The starting design is an antibody Fv that sits across a largely helical face of a D-Ala-D-Ala carboxypeptidase family metallohydrolase from Butyricimonas. All structures and binding outcomes here are computed, not measured.

Target: MRLSNNFKLEEFERSNTAGQLGIDNTAPREAIDNLSRLCTLLLQPLRDYYKTKIFINSGYRSPDLNTRIGGTPNSQHLRGQAADIRFTGMDTLPDVLKKYGVSFDQLIIYPTFVHLSYVSVKENRKQIIYK

Starting design: VH: QVQLQQSGPELVKPGASVKISCKASGYTFTGYYMSWVKQRPGEGPEWIGRILPSLGVISSTGKFKDKATLTADKSSNTAYIHLSSLTSEDSAVYFCARQLQPYGLDYWGQGTTLTVSS VL: DIQMTQSPASLSASVGEAVTITCRLSENVDYKLAWYQQKQGKSPQLLVYRASTLAEGVPSRFSGSGSGTQFSLKINSLQPEDFGTYYCQHYKNGLYTFGGGTKLEIK

Predicted structure:
């Protein structure tokens, strides 16, 4: 299922851990709707701006998967509202989001990837956290 | 109250260019795609393309890539469509419409009638 | 391109009757289909999105159904304000394409 020009649902459902443990990580309709928002309003615009592939390290997590990996009970990955991503030039992402007034909920900077989330224009916090 | 207010009717000669405006109010302009739709008399709507005013990224159909240029001015909450090299085939009503994320088009402007006449 | 066929092209009905309009597509669009009403001289108005979700302020006599390649809009107990033209529209891959329309006229 294609969510936007450069993003397919399968990229967000993929989990090596789920495969190894026999966990079904198929996103339900509500999570697919949230992933569609994340893709259409945030990831795809950023991909078009940077003109580079954005790799999805982690996307949707089913409740069983999230529990098995020690995720928090309120993780945005449970609802399809977040993705852990990497791409060339991502070190500039905080500045780009600020400069252009991009709507996003949370950006968390890790050494080799970033966590990026989207809820809605009204509820997005525009929060940036460095780890 | 979401409102999209478009500029008034245009009467132009073939070969000219025109710029139609769509001023948005009642919502966060930069957070939503703005689409443009063409409708000729007696025909159904035809989607031209969209712009996300924050990053300025544009998507449009191949049919309109050389005909229409979409821009947005964040300081005035106004989207624009620029139509060039006008012919009689460009005579239509042009609508702006806000995207209901990521679904259909939930709020529409009143439309701008373009008449291209020799 | 995804081909869209709206049926019927026109329809006459009386106030109080129920009508069903269909939209068939050449490709699976999942649930990415919307319905619009357009009265003469007015802009289109969103009725249904995500195949079956009513837009804000739309009366409950409207209902959408279907998925994949076949979709329907049903209007129960037609009212005088329901006469006009109805369009389906898909938004697969961020591209928006409208159907040819169904004109609903008073009998």
């Amino acid at each position: 299922m294609r969510l936007s020009n450069n993003f397919k649902l399968e990229e967000f459902e993929r989990s090596n851990t789920a495969g190894q443990l026999g966990i079904d990580n198929t996103a339900p309709r509500e999570a697919i709707d949230n992933l569609s928002r994340l893709c259409t309003l945030l990831l795809q615009p950023l991909r078009d701006y940077y003109k580079t592939k954005i790799f999805i390290n982690s996307g949707y997590r089913s409740p069983d998967l999230n529990t098995r990996i020690g995720g928090t009970p309120n993780s945005q990955h449970l609802r399809g509202q977040a993705a852990d991503i990497r791409f060339t030039g991502m070190d500039t992402l905080p500045d780009v989001l600020k400069k252009y007034g991009v709507s996003f909920d949370q950006l968390i900077i890790y050494p080799t990837f970033v966590h990026l989330s989207y809820v809605s224009v009204k509820e997005n916090r525009k929060q940036i956290i460095y780890k | 109250q979401v409102q999209l207010q478009q500029s008034g009717p245009e009467l132009v000669k073939p070969g000219a260019s025109v710029k139609i405006s769509c001023k948005a109010s009642g919502y966060t302009f930069t957070g939503y795609y703005m689409s443009w739709v063409k409708q000729r008399p007696g025909e159904g709507p035809e989607w031209i393309g969209r712009i996300l005013p924050s990053l300025g990224v544009i998507s449009s159909t191949g049919k309109f890539k050389d005909k229409a240029t979409l821009t947005a001015d964040k300081s005035s909450n106004t989207a624009y469509i620029h139509l060039s090299s006008l012919t009689s085939e460009d005579s239509a009503v042009y609508f702006c419409a806000r995207q209901l994320q990521p679904y259909g088009l939930d709020y529409w402007g009143q439309g701008t009638t373009l008449t291209v006449s020799s | 391109d995804i081909q869209m066929t709206q049926s019927p092209a026109s329809l006459s009905a009386s106030v109080g009757e129920a009508v069903t309009i269909t939209c068939r597509l050449s490709e699976n669009v999942d649930y990415k289909l919307a319905w619009y009403q357009q009265k003469q001289g007015k802009s289109p108005q969103l009725l249904v999105y995500r195949a079956s979700t009513l837009a804000e302020g739309v009366p409950s006599r409207f209902s959408g159904s279907g998925s994949g390649t076949q979709f329907s809009l049903k209007i129960n107990s037609l009212q005088p304000e329901d006469f006009g033209t109805y369009y389906c529209q898909h938004y697969k891959n961020g591209l928006y394409t409208f159907g040819g329309g169904t004109k609903l006229e008073i009998k």

Binder residues are marked HC (heavy chain) or LC (light chain) and numbered sequentially along each chain; unmarked residues are the target's. The HC loops cover the helical stretch from S36 to Y49 and reach Y100, V102, Y118 and V121. The LC loops meet R2 and the charged residues R29, D33 and R37.

## Mutant 1

Problem: HC Y33 lies against T40 and L41, hydrogen-bonding to the T40 backbone. LC R50 forms a salt bridge with D33, near the like-charged R29 and R37. What does HC Y33D/LC R50K do?

Solution: Predicted affinity decreases sharply, and no reliable pose emerges. Lysine keeps the positive charge, so losing the aromatic ring is the likelier cause, though neither edit is isolated.

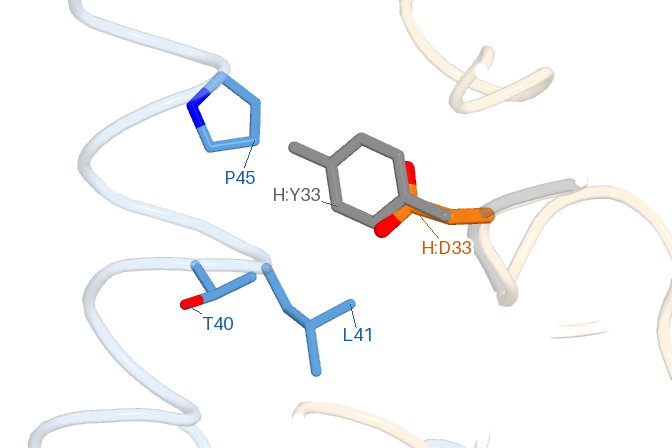
HC Y33D overlaid on the earlier pose near T40, L41 and P45, with the old side chain gray, the new orange and target residues blue. Here and below, any dashes link polar atoms that lie close in one sampled model; some don't hold up in repeat predictions, and the text doesn't count them.

## Mutant 2

Problem: HC P102 rests on S36 and T40, while HC Y103 grazes D33 and R37. How does HC P102L/Y103R fare?

Solution: The modelled interaction gets much weaker, leaving the binder's placement uncertain. Arginine may repel R37, or leucine may crowd the helix.

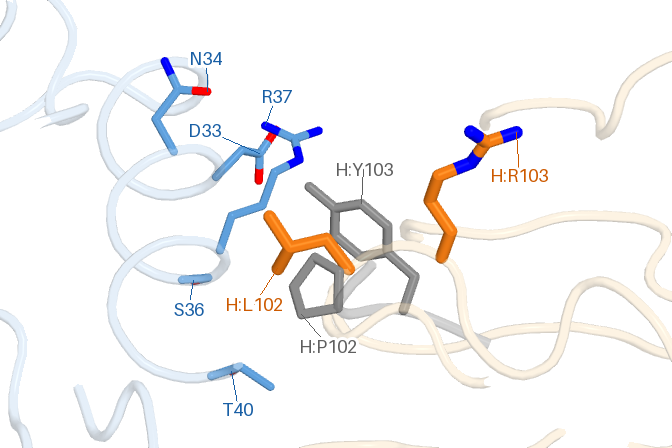
HC P102L/Y103R overlaid on the earlier pose near D33, S36, R37 and T40.

## Mutant 3

Problem: HC Q101 touches L41 and hydrogen-bonds to Y118. What follows from HC Q101D?

Solution: Predicted affinity increases, making this the running best. The aspartate forms a salt bridge with R37, and hydrogen bonds appear from HC Y103 to S36 and LC N93 to R2. Pairing with the target's positive charge probably outweighs the lost glutamine contacts.

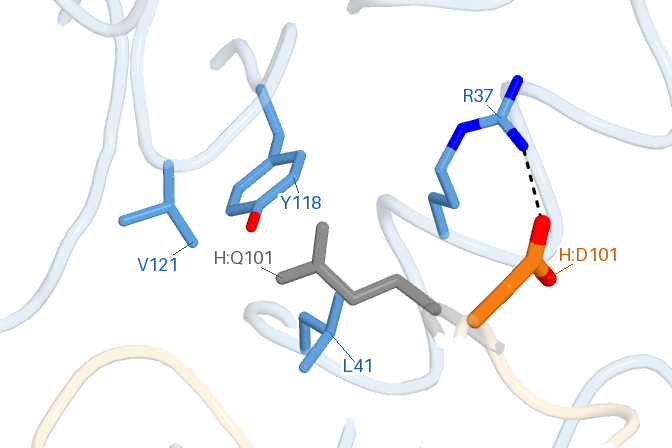
HC Q101D with R37, L41, Y118 and V121.

## Mutant 4

Problem: HC L55 nestles among P45, L46, Y49, Y100 and V102. How does this hydrophobic patch respond to HC L55W?

Solution: The modelled interface deteriorates. Tryptophan keeps those partners and adds V96 and L97, but HC Y33 loses its packing against T40, and HC V57 leaves Y49. The larger ring seems to fit at its neighbours' expense.

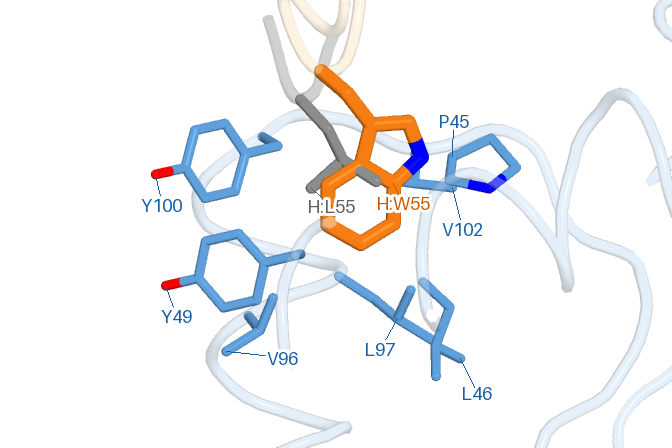
HC L55W with P45, L46, Y49, V96, L97, Y100 and V102.

## Mutant 5

Problem: HC G31 skims L41, Y118 and V121, and HC Y33 holds T40 and L41. What is the effect of HC G31S/Y33F?

Solution: This mutant is expected to be a weaker binder. Serine meets V121 as HC T28 loses it, and LC R50 loses a backbone hydrogen bond with R29. Phenylalanine contacts L41 and P45 but lacks the hydroxyl that bonds to T40, a plausible cost, although the serine may share responsibility.

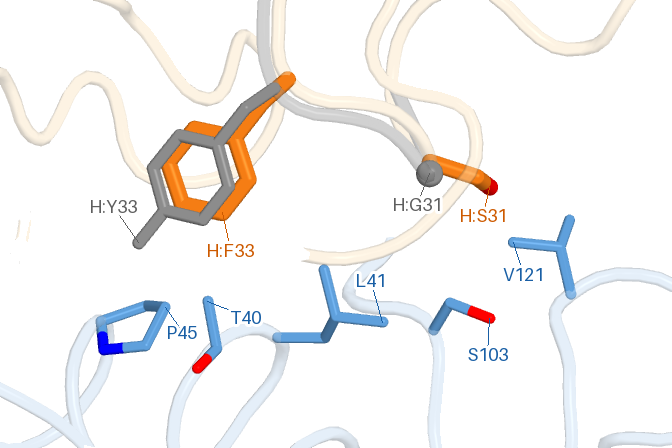
HC G31S/Y33F with T40, L41, P45 and V121.

## Mutant 6

Problem: HC T28 and HC Y32 touch V121, while LC Y31 leans on R29 and hydrogen-bonds to D33. What happens with HC T28D/HC Y32M/LC Y31I?

Solution: The modelled interaction gets weaker. Both new HC residues keep V121, but isoleucine hardly reaches R29 or D33. Contacts from HC P102 to S36, LC D30 to M1 and LC R50 to R29 also lapse. A short, nonpolar side chain may suit this charged patch poorly.

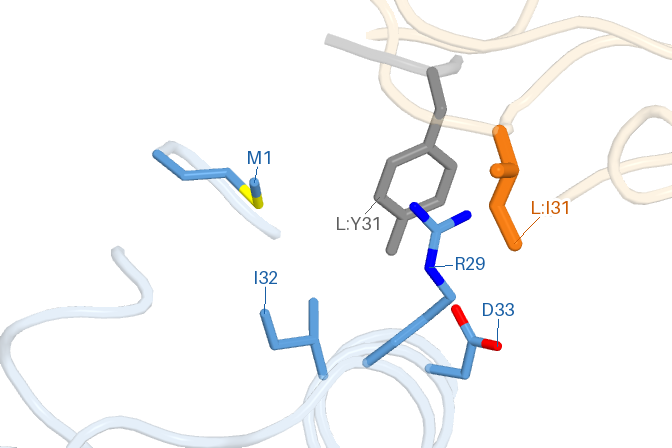
LC Y31I with M1, R29, I32 and D33.

## Mutant 7

Problem: HC L52 sits on P45, HC L55 fills the hydrophobic patch, and LC Y91 brushes L3 and T40. Where does HC L52W/HC L55N/LC Y91W lead?

Solution: Predicted affinity decreases greatly, with no trustworthy pose to inspect. Polar asparagine may be a poor match for the patch, and either tryptophan could crowd the interface.

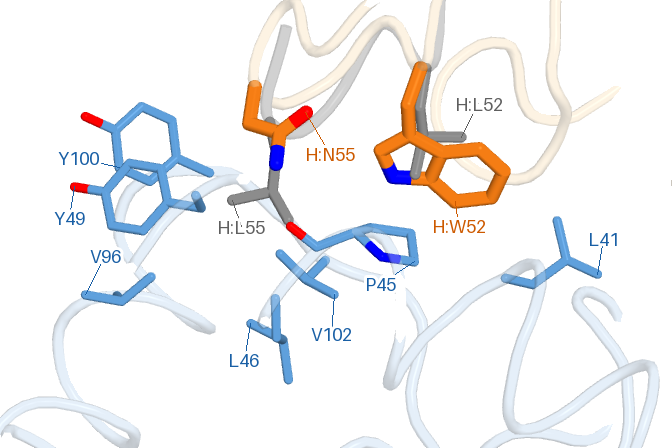
HC L52W/L55N overlaid on the earlier pose near P45, L46, Y49, Y100 and V102.

## Mutant 8

Problem: HC Y32 contacts V121, HC D101 pairs with R37, and HC Y103 hydrogen-bonds to S36. What comes of HC Y32R/D101T/Y103R?

Solution: A far weaker binder is expected, and its contacts cannot be assigned. Removing an acid while adding arginines plausibly turns attraction to R37 into repulsion.

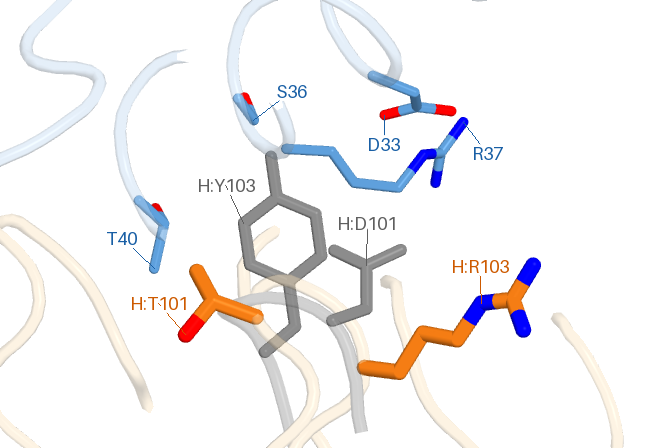
HC D101T/Y103R overlaid on the earlier pose near D33, S36, R37 and T40.

## Mutant 9

Problem: LC Y31 contacts both R29 and D33. How does LC Y31R compare with the running best?

Solution: Predicted affinity is about the same, and the edit is not kept. Arginine gains a salt bridge with D33 but lies against the positive R29, so attraction and repulsion may cancel. Elsewhere, HC S54 gains V102, while LC N93 loses R2.

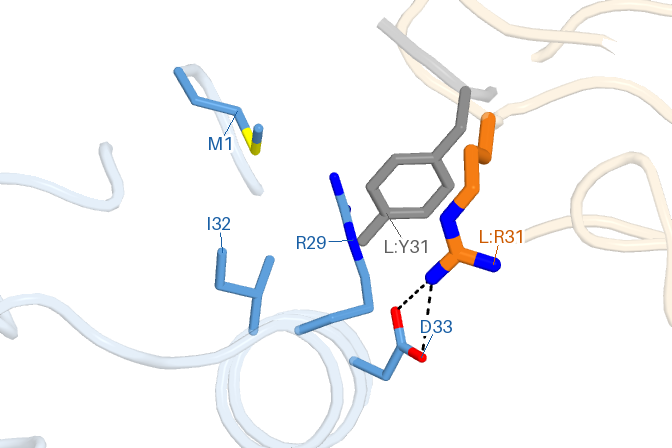
LC Y31R with M1, R29, I32 and D33.

## Mutant 10

Problem: HC P102 rests on S36 and T40, LC K32 hydrogen-bonds to the R2 backbone, and LC Y91 grazes L3 and T40. What does HC P102S/LC K32R/LC Y91N do?

Solution: The modelled interaction holds roughly steady, so the running best stays. Serine retains T40, arginine preserves the backbone bond, and asparagine makes no lasting contact. Neither the proline nor this tyrosine appears essential.

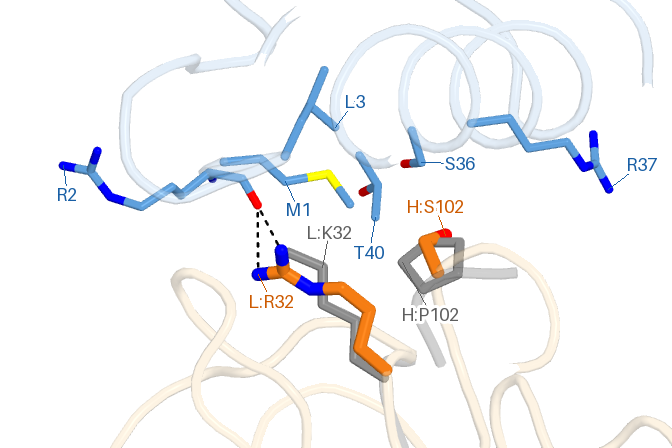
HC P102S/LC K32R with R2, S36, R37 and T40.

## Mutant 11

Problem: Neither LC A51 nor LC K92 touches the target consistently. What is the result of LC A51E/K92Y?

Solution: The modelled interface improves, and both edits join the running best. Glutamate forms a salt bridge with R29, while tyrosine finds no steady partner. The new charge pair probably outweighs the hydrogen bonds lost from LC Y31 to D33 and LC N93 to R2, though removing the lysine's charge could also help.

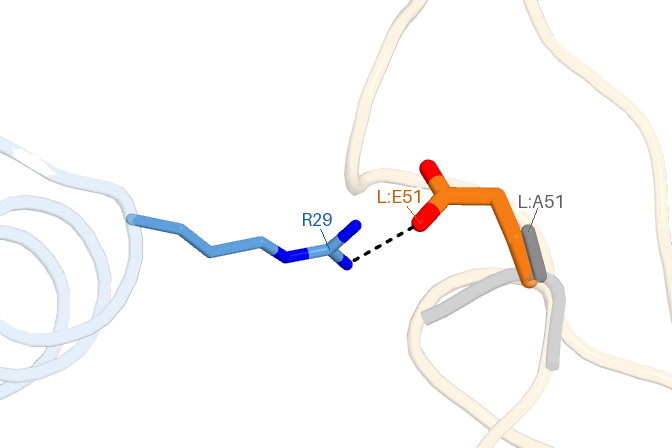
LC A51E with R29.

## Mutant 12

Problem: HC S54 touches V102, and LC E51 pairs with R29. How does HC S54Y/LC E51N fare?

Solution: The modelled interaction gets far weaker, and no dependable pose remains. Neutral asparagine cannot keep the salt bridge, and tyrosine may be too bulky beside V102; either could be responsible.

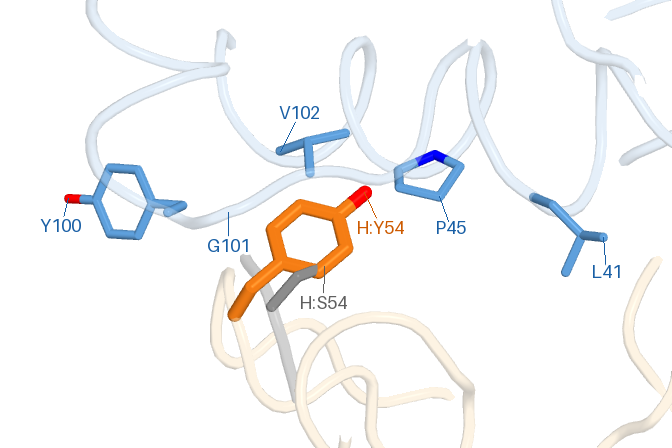
HC S54Y with L41, P45, Y100 and V102.

## Mutant 13

Problem: HC Y33 holds T40 and L41, and LC Y31 still leans on R29. What happens with HC Y33M/LC Y31I?

Solution: Predicted affinity decreases. Methionine only skims T40, L41 and P45, without the backbone hydrogen bond, and isoleucine has no stable contact. Hydrophobicity alone seems unable to replace this pair of tyrosines.

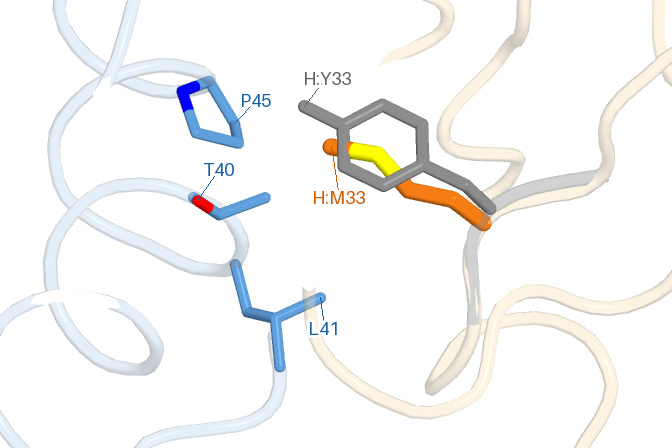
HC Y33M with T40, L41 and P45.

## Mutant 14

Problem: HC V57 contacts P45, D48 and Y49. HC P102 now covers S36, R37 and T40, while HC Y103 just brushes S36. What follows from HC V57N/P102S/Y103F?

Solution: The modelled interaction gets stronger, and all three edits enter the running best. Phenylalanine takes over S36, R37 and T40, serine only grazes R37, and asparagine keeps P45 and D48. HC D101 gains S120 and a hydrogen bond to the V121 backbone, and LC K32 forms a salt bridge with D33. Replacing proline may let the aromatic ring settle onto the helix, but the edits' contributions cannot be separated.

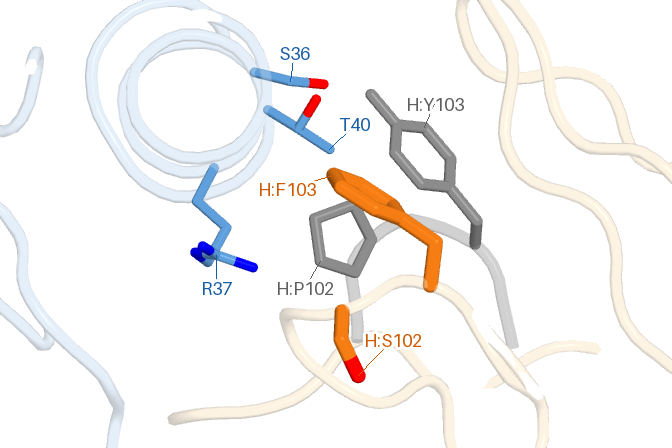
HC P102S/Y103F with S36, R37 and T40, the old binder overlaid on the new pose.

## Mutant 15

Problem: HC R50 skims T40, HC S54 touches V102, and HC D101 engages R37, S120 and the V121 backbone. What does HC R50Q/S54W/D101Y do?

Solution: The modelled interface deteriorates badly, and the pose shifts. Glutamine has no steady partner, tryptophan covers P45, L46, Y100 and V102, and tyrosine meets R37 and L41 without bonding to V121. HC L55 loses L46 and V102, and HC F103 loses R37, suggesting that the new rings displace well-seated neighbours.

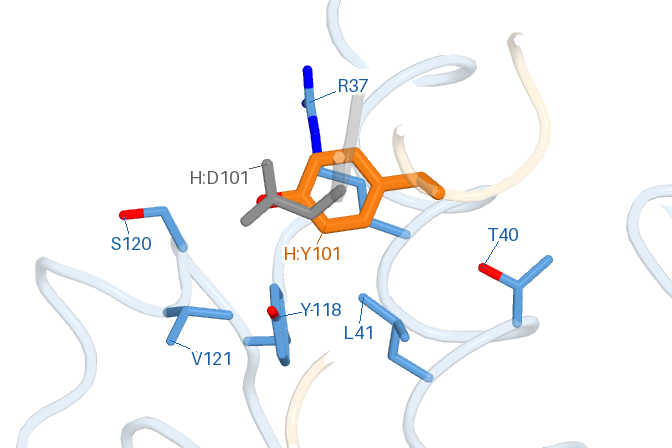
HC D101Y with R37, L41, S120 and V121.

## Mutant 16

Problem: HC L52 sits on P45, and LC D30 on M1. What is the effect of HC L52P/LC D30Q?

Solution: This mutant is expected to be a much weaker binder. Glutamine keeps M1, but proline leaves P45, as does HC N57. HC Y33 loses packing against T40, and LC Y92 loses a hydrogen bond to the R2 backbone, although HC D101 gains L41 and Y118. Proline probably distorts its loop as well as removing a hydrophobic contact.

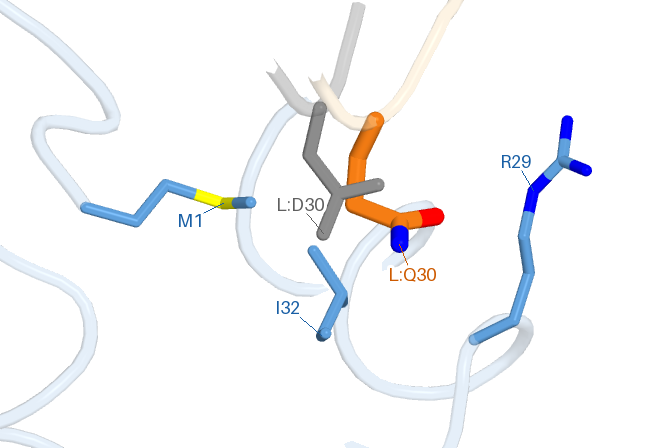
LC D30Q with M1, R29 and I32.

## What the target wants

The overall best is mutant 14, which carries HC V57N/Q101D/P102S/Y103F and LC A51E/K92Y. It is expected to be a far stronger binder than the starting design, and its interface is confidently modelled.

Final design: VH: QVQLQQSGPELVKPGASVKISCKASGYTFTGYYMSWVKQRPGEGPEWIGRILPSLGNISSTGKFKDKATLTADKSSNTAYIHLSSLTSEDSAVYFCARQLDSFGLDYWGQGTTLTVSS VL: DIQMTQSPASLSASVGEAVTITCRLSENVDYKLAWYQQKQGKSPQLLVYRESTLAEGVPSRFSGSGSGTQFSLKINSLQPEDFGTYYCQHYYNGLYTFGGGTKLEIK

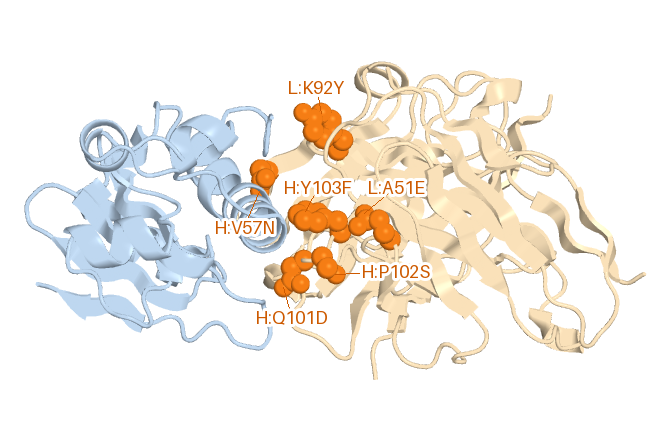
The final complex, with the target pale blue, the binder pale orange and side chains that differ from the start as orange spheres.

The predictions favor a closely fitted hydrophobic centre: leucines at HC 52 and HC 55 around P45, tyrosine at HC 33 to cover L41 and bond to the T40 backbone, and phenylalanine at HC 103, alongside a small HC 102, against S36, R37 and T40.

Around that centre, they favor acids facing the target's arginines. Aspartate at HC 101, beside R37, is the only gain traced to a single edit, though in the final design it makes packing contacts and a backbone hydrogen bond instead of its earlier salt bridge. Glutamate at LC 51 pairs with R29, while LC K32 and LC R50 supply positive charge for D33, the latter also reaching E30.

The predictions disfavor tryptophan at HC 55, despite its wider reach. Judging from combined edits only, they also disfavor large rings at HC 54, arginine at HC 103, isoleucine at LC 31, and replacing HC Y33, HC L52 or either introduced acid.